A lone cysteine lies in a strand near the C-terminus of small ribosomal subunit protein cS23 from Corallinoideae, within the site covered by an antibody Fv. Every structure here is computed, and every change in binding is predicted rather than measured.

Target sequence: MKKFTFKILWLENNVALAIDHVVDHGYSPLTSYFFWPRNDAWVQIKTELDSKPWISENDKIDLLNKATAIINYWQENGKEKSILKAQNKFPEFIFCGNN

Starting Fv: VH: QVQLVQSGAEVKKPGSSVKVSCKASGGSIDDYAIGWVRQAPGQGLEWVGSVILQFGLKNYARKFQGRVTITADKSSNIAYMELTSLRFEDTAVYYCARSELDGTHLFAALGLGYGVVWGQGTTVTVSS VL: QSALTQPPSASGSPGQSVTISCTGTYNDVRAFYYVSWYQQHAGKVPKLMIFEDSKRPSGVPDRFSGSKSGNTASLTVSGLQAEDEADYYCSSWLLRVEELVFGGGTKLTVL

A model of the two together, with the target as the first chain:
């Protein structure tokens, strides 16, 4: 069972990332939304994860690698940032964007 | 205290359009998620769409895509919902709502599920 | 049919507890995310009672509680009072289609 999931706002000029902790009866926000490239969302996520000593180092590394992957994919797709392609690439994440 | 005041009741013919306004006080609409929900007589709630102006995000229910436009004028602090090609089944009370934007609860705000304030509703009657 | 199914009615006596269910109908869509519950008295605007599955907005009594297990969310109203008589709607996102969906509503009667 996954312990964490990403919430993604897929926007034209930004991608916003937040992490939820998956619990027995739903979800609990682990972090706020952090916006890339408006801010350095990767560093903000790292800081949030580091402030939570109960999260294992392996989980932190996995989450940060996933954050890198999402940000890189958003940047590589330029202005034609298809949310459908992103959802197919990262089927485990929760997306919202323009329709 | 924040309030949403909507435009008055409308009676429209089939095939025409309606534009409902929603004026916010006590805060800039740019700082909130704005949504529209309708309720036909004796029926349940139905989501029409939501926007977050600050992020350029617009999300409409598929049932209404092609017929609905949600806009806002930041300087007047008024949001609008325009529905075209009206049908008899579009007869409903149309509510605007706003949700607070909080970095932790942003996704819930899109769903009108965080710090929500409702307008009083606008009755739109489609009748020949 | 809505993608969220609620019983059309529920009832209880003052002081009792009632649970209203909200069940997702899509198996393949990992279905619904962040369930909200709304109370609507006749002729009034809706009021948010529960957000993010189980959280209460400020000013909502703690006798209203929400939970979620699998594809079913529940609103429990304990210590029923006459003013709890209203329609109750659940809502959630359908993740793959990016739509907010409301359940059909449940009319709660206090006997």
């Amino acid at each position: 069972m996954k312990k964490f999931t990403f919430k993604i706002l897929w926007l034209e000029n930004n991608v916003a990332l937040a992490i939820d902790h998956v619990v027995d009866h739903g979800y609990s926000p682990l972090t706020s939304y952090f916006f890339w490239p408006r801010n350095d969302a990767w560093v903000q996520i790292k800081t949030e994860l580091d402030s939570k000593p109960w999260i294992s180092e392996n989980d932190k590394i996995d989450l940060l690698n996933k954050a890198t992957a999402i940000i890189n994919y958003w940047q590589e797709n330029g202005k034609e940032k298809s949310i459908l392609k992103a959802q197919n690439k990262f089927p485990e994440f929760i997306f919202c964007g323009n329709n | 205290q924040v309030q949403l005041v909507q435009s008055g009741a409308e009676v429209k013919k089939p095939g025409s359009s309606v534009k409902v306004s929603c004026k916010a006080s006590g805060g800039s609409i740019d700082d909130y998620a704005i949504g529209w929900v309708r309720q036909a007589p004796g029926q349940g709630l139905e989501w029409v769409g939501s926007v977050i102006l600050q992020f350029g995000l617009k999300n409409y229910a598929r049932k209404f895509q092609g017929r609905v436009t949600i806009t806002a004028d930041k300087s007047s602090n008024i949001a609008y919902m325009e529905l075209t090609s009206l049908r008899f089944e579009d007869t409903a009370v149309y509510y605007c709502a706003r949700s607070e934007l909080d970095g932790t609860h942003l996704f819930a705000a899109l769903g009108l599920g965080y710090g929500v304030v409702w307008g009083q509703g606008t009755t739109v009657t489609v009748s020949s | 049919q809505s993608a969220l199914t609620q019983p059309p009615s529920a009832s209880g006596s003052p002081g009792q507890s009632v649970t209203i269910s909200c069940t997702g109908t899509y198996n393949d869509v990992r279905a619904f995310y962040y369930v909200s519950w709304y109370q609507q008295h006749a002729g009034k605007v809706p009021k948010l009672m529960i957000f993010e599955d189980s959280k209460r907005p400020s000013g909502v009594p703690d006798r209203f509680s929400g939970s979620k297990s699998g594809n079913t969310a529940s609103l429990t109203v304990s210590g029923l009072q006459a003013e709890d008589e209203a329609d109750y709607y659940c809502s959630s996102w359908l993740l793959r289609v990016e739509e907010l969906v409301f359940g059909g509503g449940t009319k709660l009667t206090v006997l």

Numbering runs sequentially along each chain, without an antibody scheme. At the start, heavy L106 and F107 in CDR-H3 cover target L9, Y33 and their neighbours, including that cysteine, C96. CDR-H2 hydrogen-bonds to the target's tail, G97 to N99, while the light chain meets target K7, Y27 and I94. Each round modifies the incumbent, the best design so far.

Round 1. Does heavy L57Y + light Y33Q + Y34P + L95T compromise recognition of the target?

Prediction: Yes, recognition is compromised. In the incumbent, heavy L57 rests against target L11 and G97, light Y33 against target K7 and Y27, and light L95 against target I94, while light Y34 grazes target P29. The variant cannot be placed reliably, and no single substitution can be blamed.

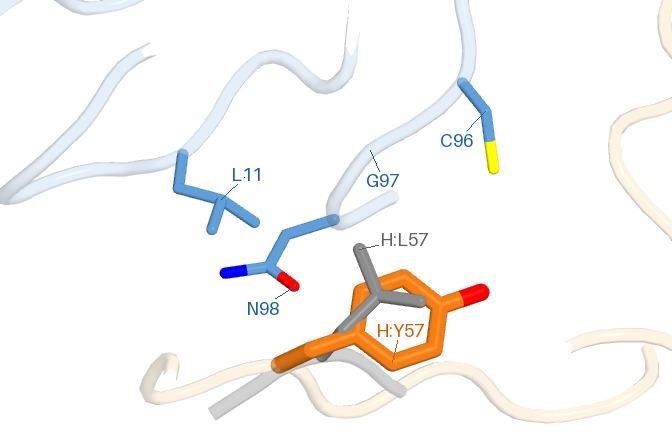
Heavy L57Y is shown with the old side chain gray, the new one orange, and target L11, C96, G97 and N98 blue. These views use one predicted model apiece and draw its polar contacts as dashes; only those that persist from model to model count as bonds in the text.

Round 2. How does predicted affinity change with heavy G103E + light E98N?

Prediction: It holds steady, so the incumbent stays. Heavy 103 bonds to target Y33 backbone to backbone, which glutamate can also do. Light N98 keeps the hydrogen bond to the target G97 backbone but leaves target C96, where light W93 now packs.

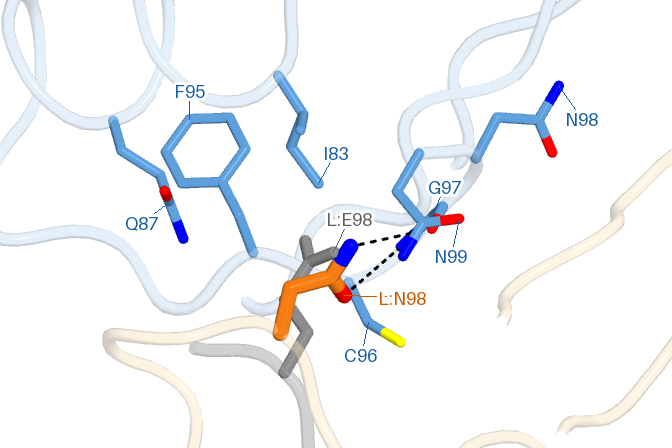
Light E98N is shown with target F95, C96 and G97.

Round 3. Is heavy T104E + light E98N a stronger or weaker binder than the incumbent?

Prediction: Neither, it is about on par and is not kept. Heavy 104 shifts from target P29 to S32, and light W93 again replaces light 98 against target C96. The light L95 backbone gains a hydrogen bond to target Q87 while heavy N59 loses one to target G97, plausibly an even trade.

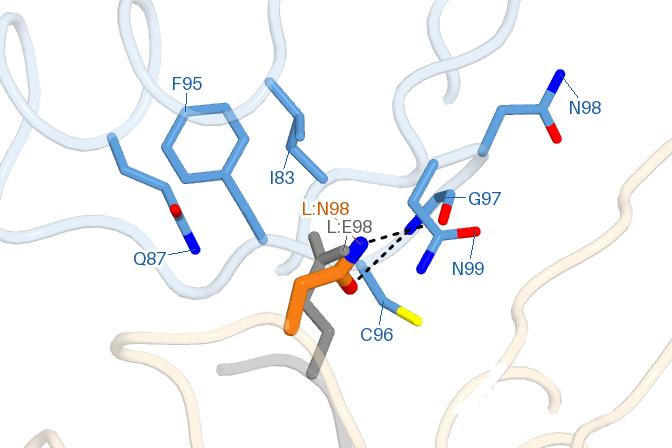
Light E98N appears with target Q87, C96 and G97.

Round 4. Compared with the incumbent, does heavy L57Y + light Y33N improve binding?

Prediction: No, binding declines sharply. No dependable pose shows what becomes of the packing on target L11, G97, K7 and Y27. Heavy L57Y has now figured in two losses, but both also replace light Y33.

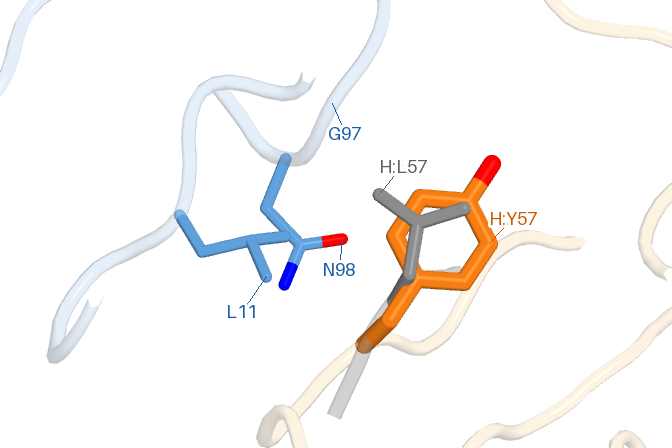
Heavy L57Y is drawn with target L11, G97 and N98.

Round 5. Is heavy K58R + light Y33M likely to strengthen binding?

Prediction: No, it is probably neutral, and the incumbent stands. Heavy 58 holds target N98 and N99 through its backbone, as lysine or arginine. Light M33 stays against target Y27 and exchanges target K7 for I94, suggesting that a ring is not essential here.

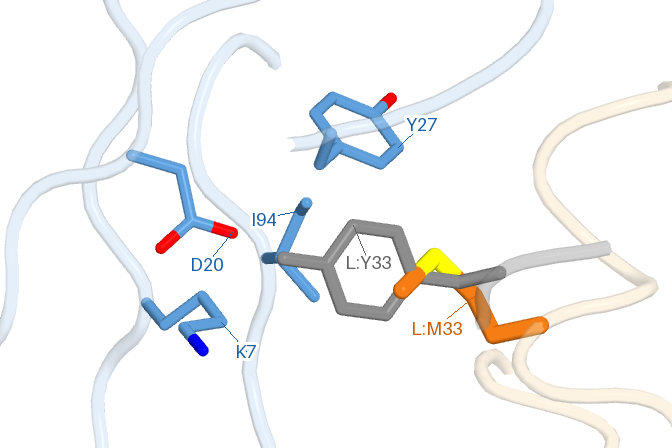
Light Y33M is shown with target K7, D20, Y27 and I94.

Round 6. Which label fits light Y33H + D53G: beneficial, detrimental or neutral?

Prediction: Detrimental. Light Y33 lies against target K7 and Y27, whereas light D53 has no lasting target contact. That casts suspicion on the histidine, but the variant's pose is uncertain, and glycine could also loosen CDR-L2.

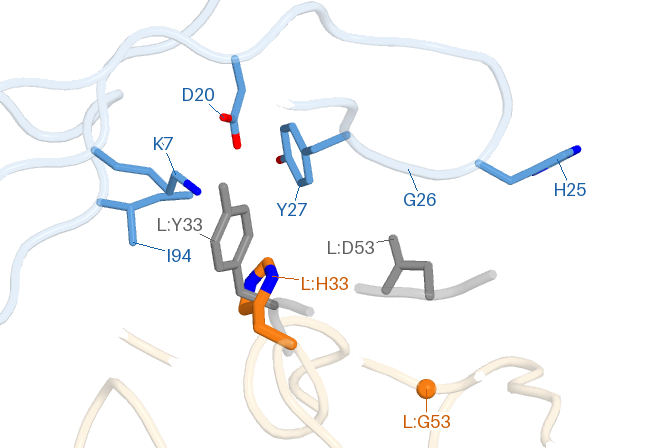
Light Y33H + D53G appears with target K7, D20, H25 and Y27.

Round 7. Does heavy G103H + light K55H compromise recognition?

Prediction: No, recognition is essentially unaffected, and the incumbent remains. Histidine preserves the backbone bond to target Y33, and light 55 makes no steady contact either way. Light W93 gains packing on target C96 as heavy L106 leaves target F35.

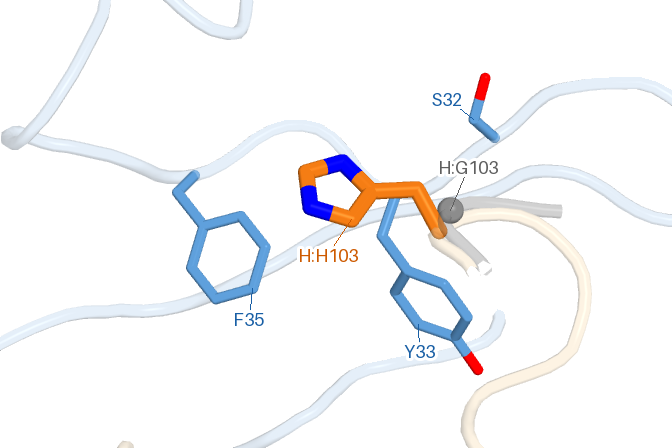
Heavy G103H is drawn with target S32, Y33 and F35.

Round 8. What happens to predicted affinity with heavy G103L + H105R + light F32Y + E98N?

Prediction: It rises, and all four substitutions carry forward. Heavy L103 keeps the backbone bond and adds hydrophobic packing on target F35. Light 98 stays against target C96, its hydrogen bond moving from the target's G97 backbone to that of F95. Heavy 105 and light 32 have no steady contact before or after.

Elsewhere, heavy T104 gains target S32, while heavy L106 and F107 lose target F35 and Y33 respectively. The leucine's packing may help, but no substitution is isolated.

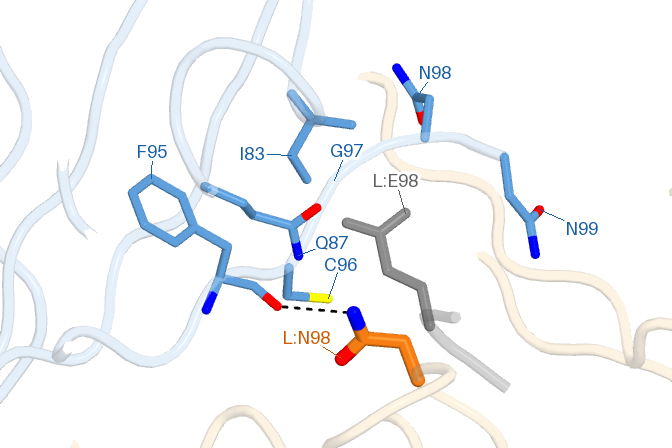
Light E98N is shown beside target F95, C96 and G97.

Round 9. Is heavy N59Y + light Y33L stronger or weaker than the incumbent?

Prediction: Much weaker. In this incumbent, light Y33 hydrogen-bonds to target K7 and D20, and heavy N59 to the target G97 backbone. Leucine's side chain cannot make such bonds and tyrosine may crowd the tail, though no reliable pose confirms either explanation.

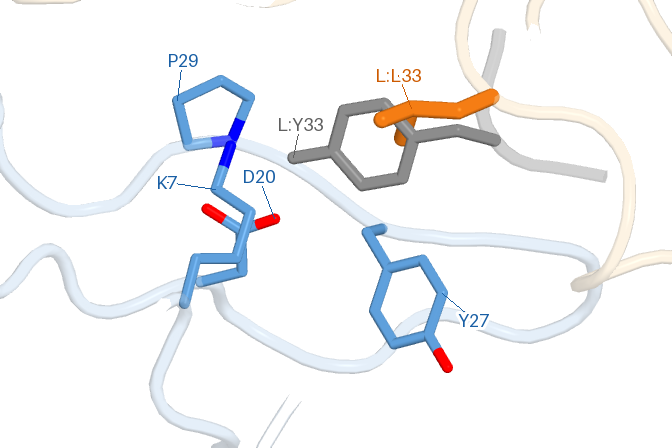
Light Y33L appears with target K7, D20 and Y27.

Round 10. Does heavy G56E + light Y33F bind better than the incumbent?

Prediction: No, binding declines. Lacking the hydroxyl, light F33 loses the bonds to target K7 and D20 and touches only target Y27. Heavy 56 keeps its backbone bond to target N98, but light N98 loses its bond to target F95. The missing hydroxyl is a plausible cause, though heavy G56E may contribute.

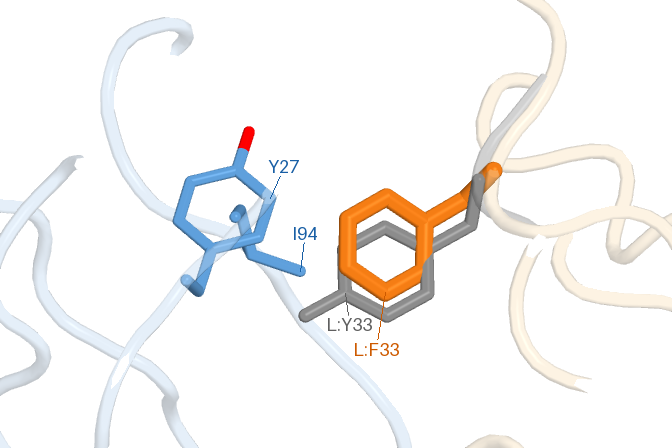
Light Y33F is shown with target Y27 and I94, the old binder overlaid on the new pose.

Round 11. Is heavy F107Y likely to strengthen binding?

Prediction: Yes, likely, and it joins the incumbent. The ring still lies against target K7 and C96 but gives up target I94. No new hydrogen bond appears, so the contacts do not explain the gain.

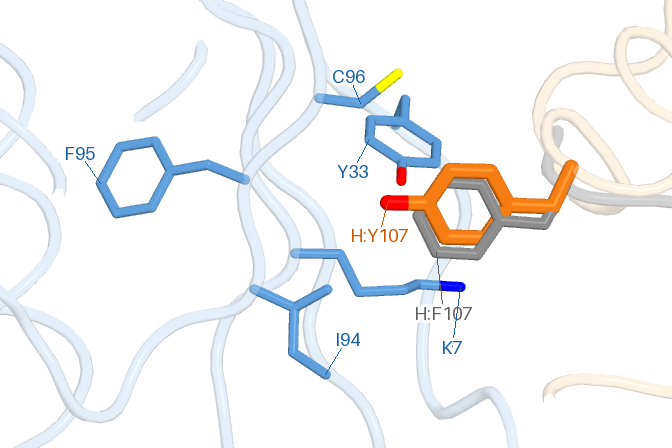
Heavy F107Y is drawn with target K7, I94 and C96.

Round 12. Is heavy L110V + light N98G beneficial, detrimental or neutral?

Prediction: Strongly detrimental. Glycine forfeits the bond to target F95 and the packing on target C96, which heavy 110 also stops brushing. Heavy K58 and N59 each lose a bond to the target's tail, and heavy L103 leaves target F35. Smaller side chains around the cysteine may unsettle the wider interface.

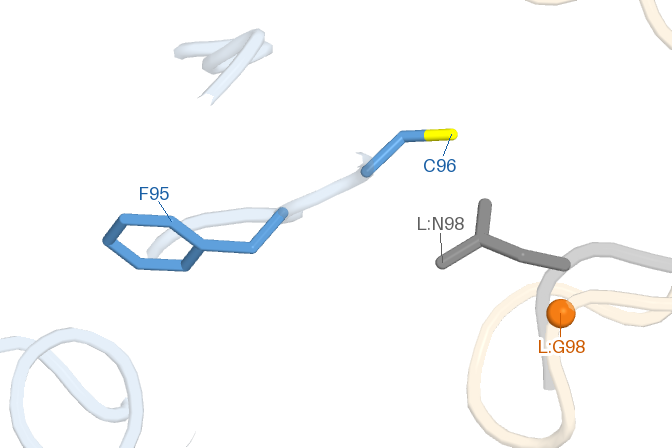
Light N98G appears with target F95 and C96.

Round 13. Does heavy Y107F + light Y33E compromise recognition?

Prediction: No, recognition improves, and both are kept. Light E33 replaces tyrosine's hydrogen bonds and packing with a salt bridge to target K7, despite the like charge of target D20 nearby. The restored heavy F107 adds target L9, Y33, I94 and F95 to K7 and C96, and heavy L106 takes over target F35 from heavy L103.

This design differs from that of round 8 only by light Y33E, which points to the glutamate as the source of the gain.

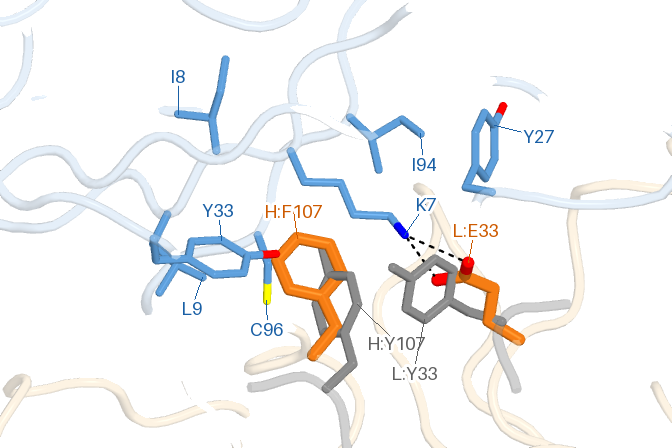
Heavy Y107F + light Y33E is shown with target K7, L9, Y33, I94 and C96.

Round 14. How does predicted affinity respond to heavy F55S + light L95Y?

Prediction: It falls steeply. Serine still touches target F35, though with much less hydrophobic surface. Light Y95 keeps target Y27 and I94 and adds a hydrogen bond to target K7, but light R96 loses its bond to the target P91 backbone. Either the lost ring or the added bulk could be responsible.

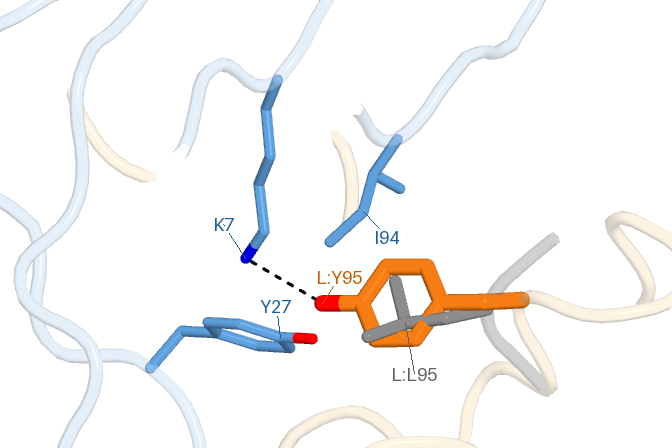
Light L95Y is drawn with target K7, Y27 and I94.

Round 15. Is heavy L110A a stronger or weaker binder than the incumbent?

Prediction: Weaker. Leucine only grazes target C96, and alanine makes no steady contact. New packing by heavy F107 on target I8 and light R96 on target I94 does not compensate. The leucine may support the shape of CDR-H3.

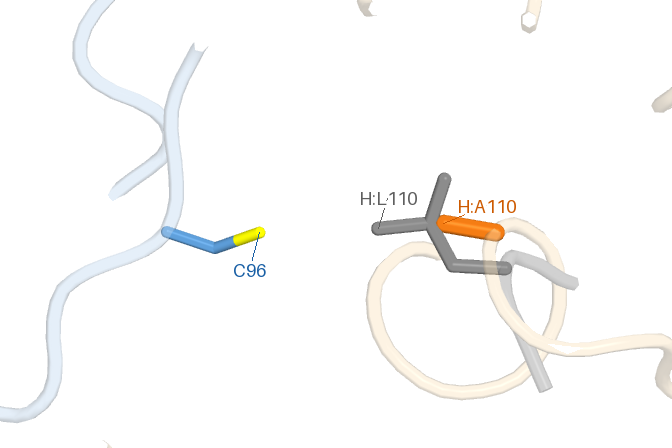
Heavy L110A appears with target C96.

Round 16. Relative to the incumbent, does heavy G56L + light L95W improve binding?

Prediction: No, binding declines greatly. Heavy 56 retains its backbone bond to target N98. Light W95 keeps target I94 but swaps target Y27 for K7, and light R96 loses its bonds to the backbones of target P91 and F93. As in round 14, a large ring may displace CDR-L3, though replacing the glycine could also strain CDR-H2.

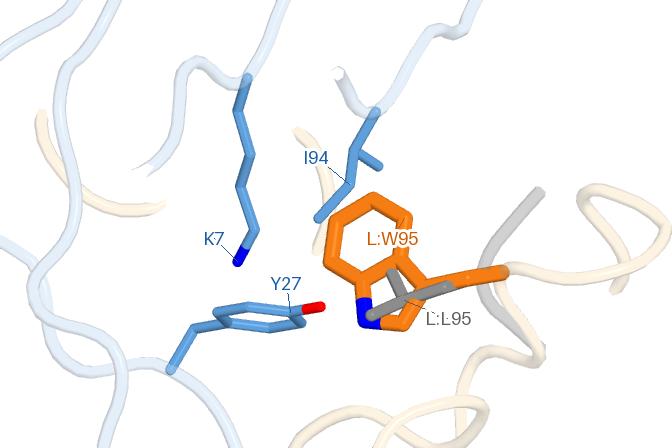
Light L95W is shown with target K7, Y27 and I94.

The best design overall comes from round 13 and carries heavy G103L + H105R and light F32Y + Y33E + E98N. It is predicted to bind far better than the start, with a confidently modelled interface.

Final Fv: VH: QVQLVQSGAEVKKPGSSVKVSCKASGGSIDDYAIGWVRQAPGQGLEWVGSVILQFGLKNYARKFQGRVTITADKSSNIAYMELTSLRFEDTAVYYCARSELDLTRLFAALGLGYGVVWGQGTTVTVSS VL: QSALTQPPSASGSPGQSVTISCTGTYNDVRAYEYVSWYQQHAGKVPKLMIFEDSKRPSGVPDRFSGSKSGNTASLTVSGLQAEDEADYYCSSWLLRVNELVFGGGTKLTVL

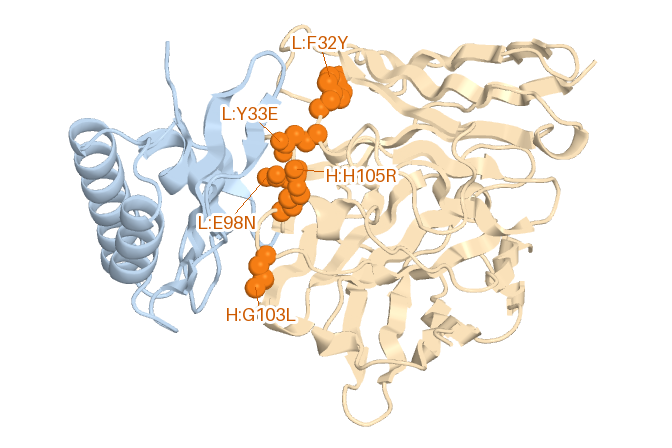
The final complex is shown with the target pale blue, the binder pale orange and the side chains that differ from the start as orange spheres.

What does this target want from a binder?

At the centre, the predictions favor hydrophobic cover: an aromatic ring at heavy 107 against target K7 and C96, with heavy F55, L57 and L106 spread over target L9, L11 and F35. Around it they favor polar partners, notably glutamate at light 33 for target K7. The best design also has asparagines at light 98 and heavy 59 and arginines at light 30 and 96, all hydrogen-bonding to the target's backbone. Heavy 58 and 103 bond through their own backbones and appear tolerant of other side chains.

The predictions disfavor trimming heavy L110 to alanine. They also argue against large rings at light 95, tyrosine at heavy 57 or 59, serine at heavy 55, glycine at light 98, replacing heavy G56, and Q, N, H, L or F at light 33. Those warnings are less certain, because each rests on substitutions made together.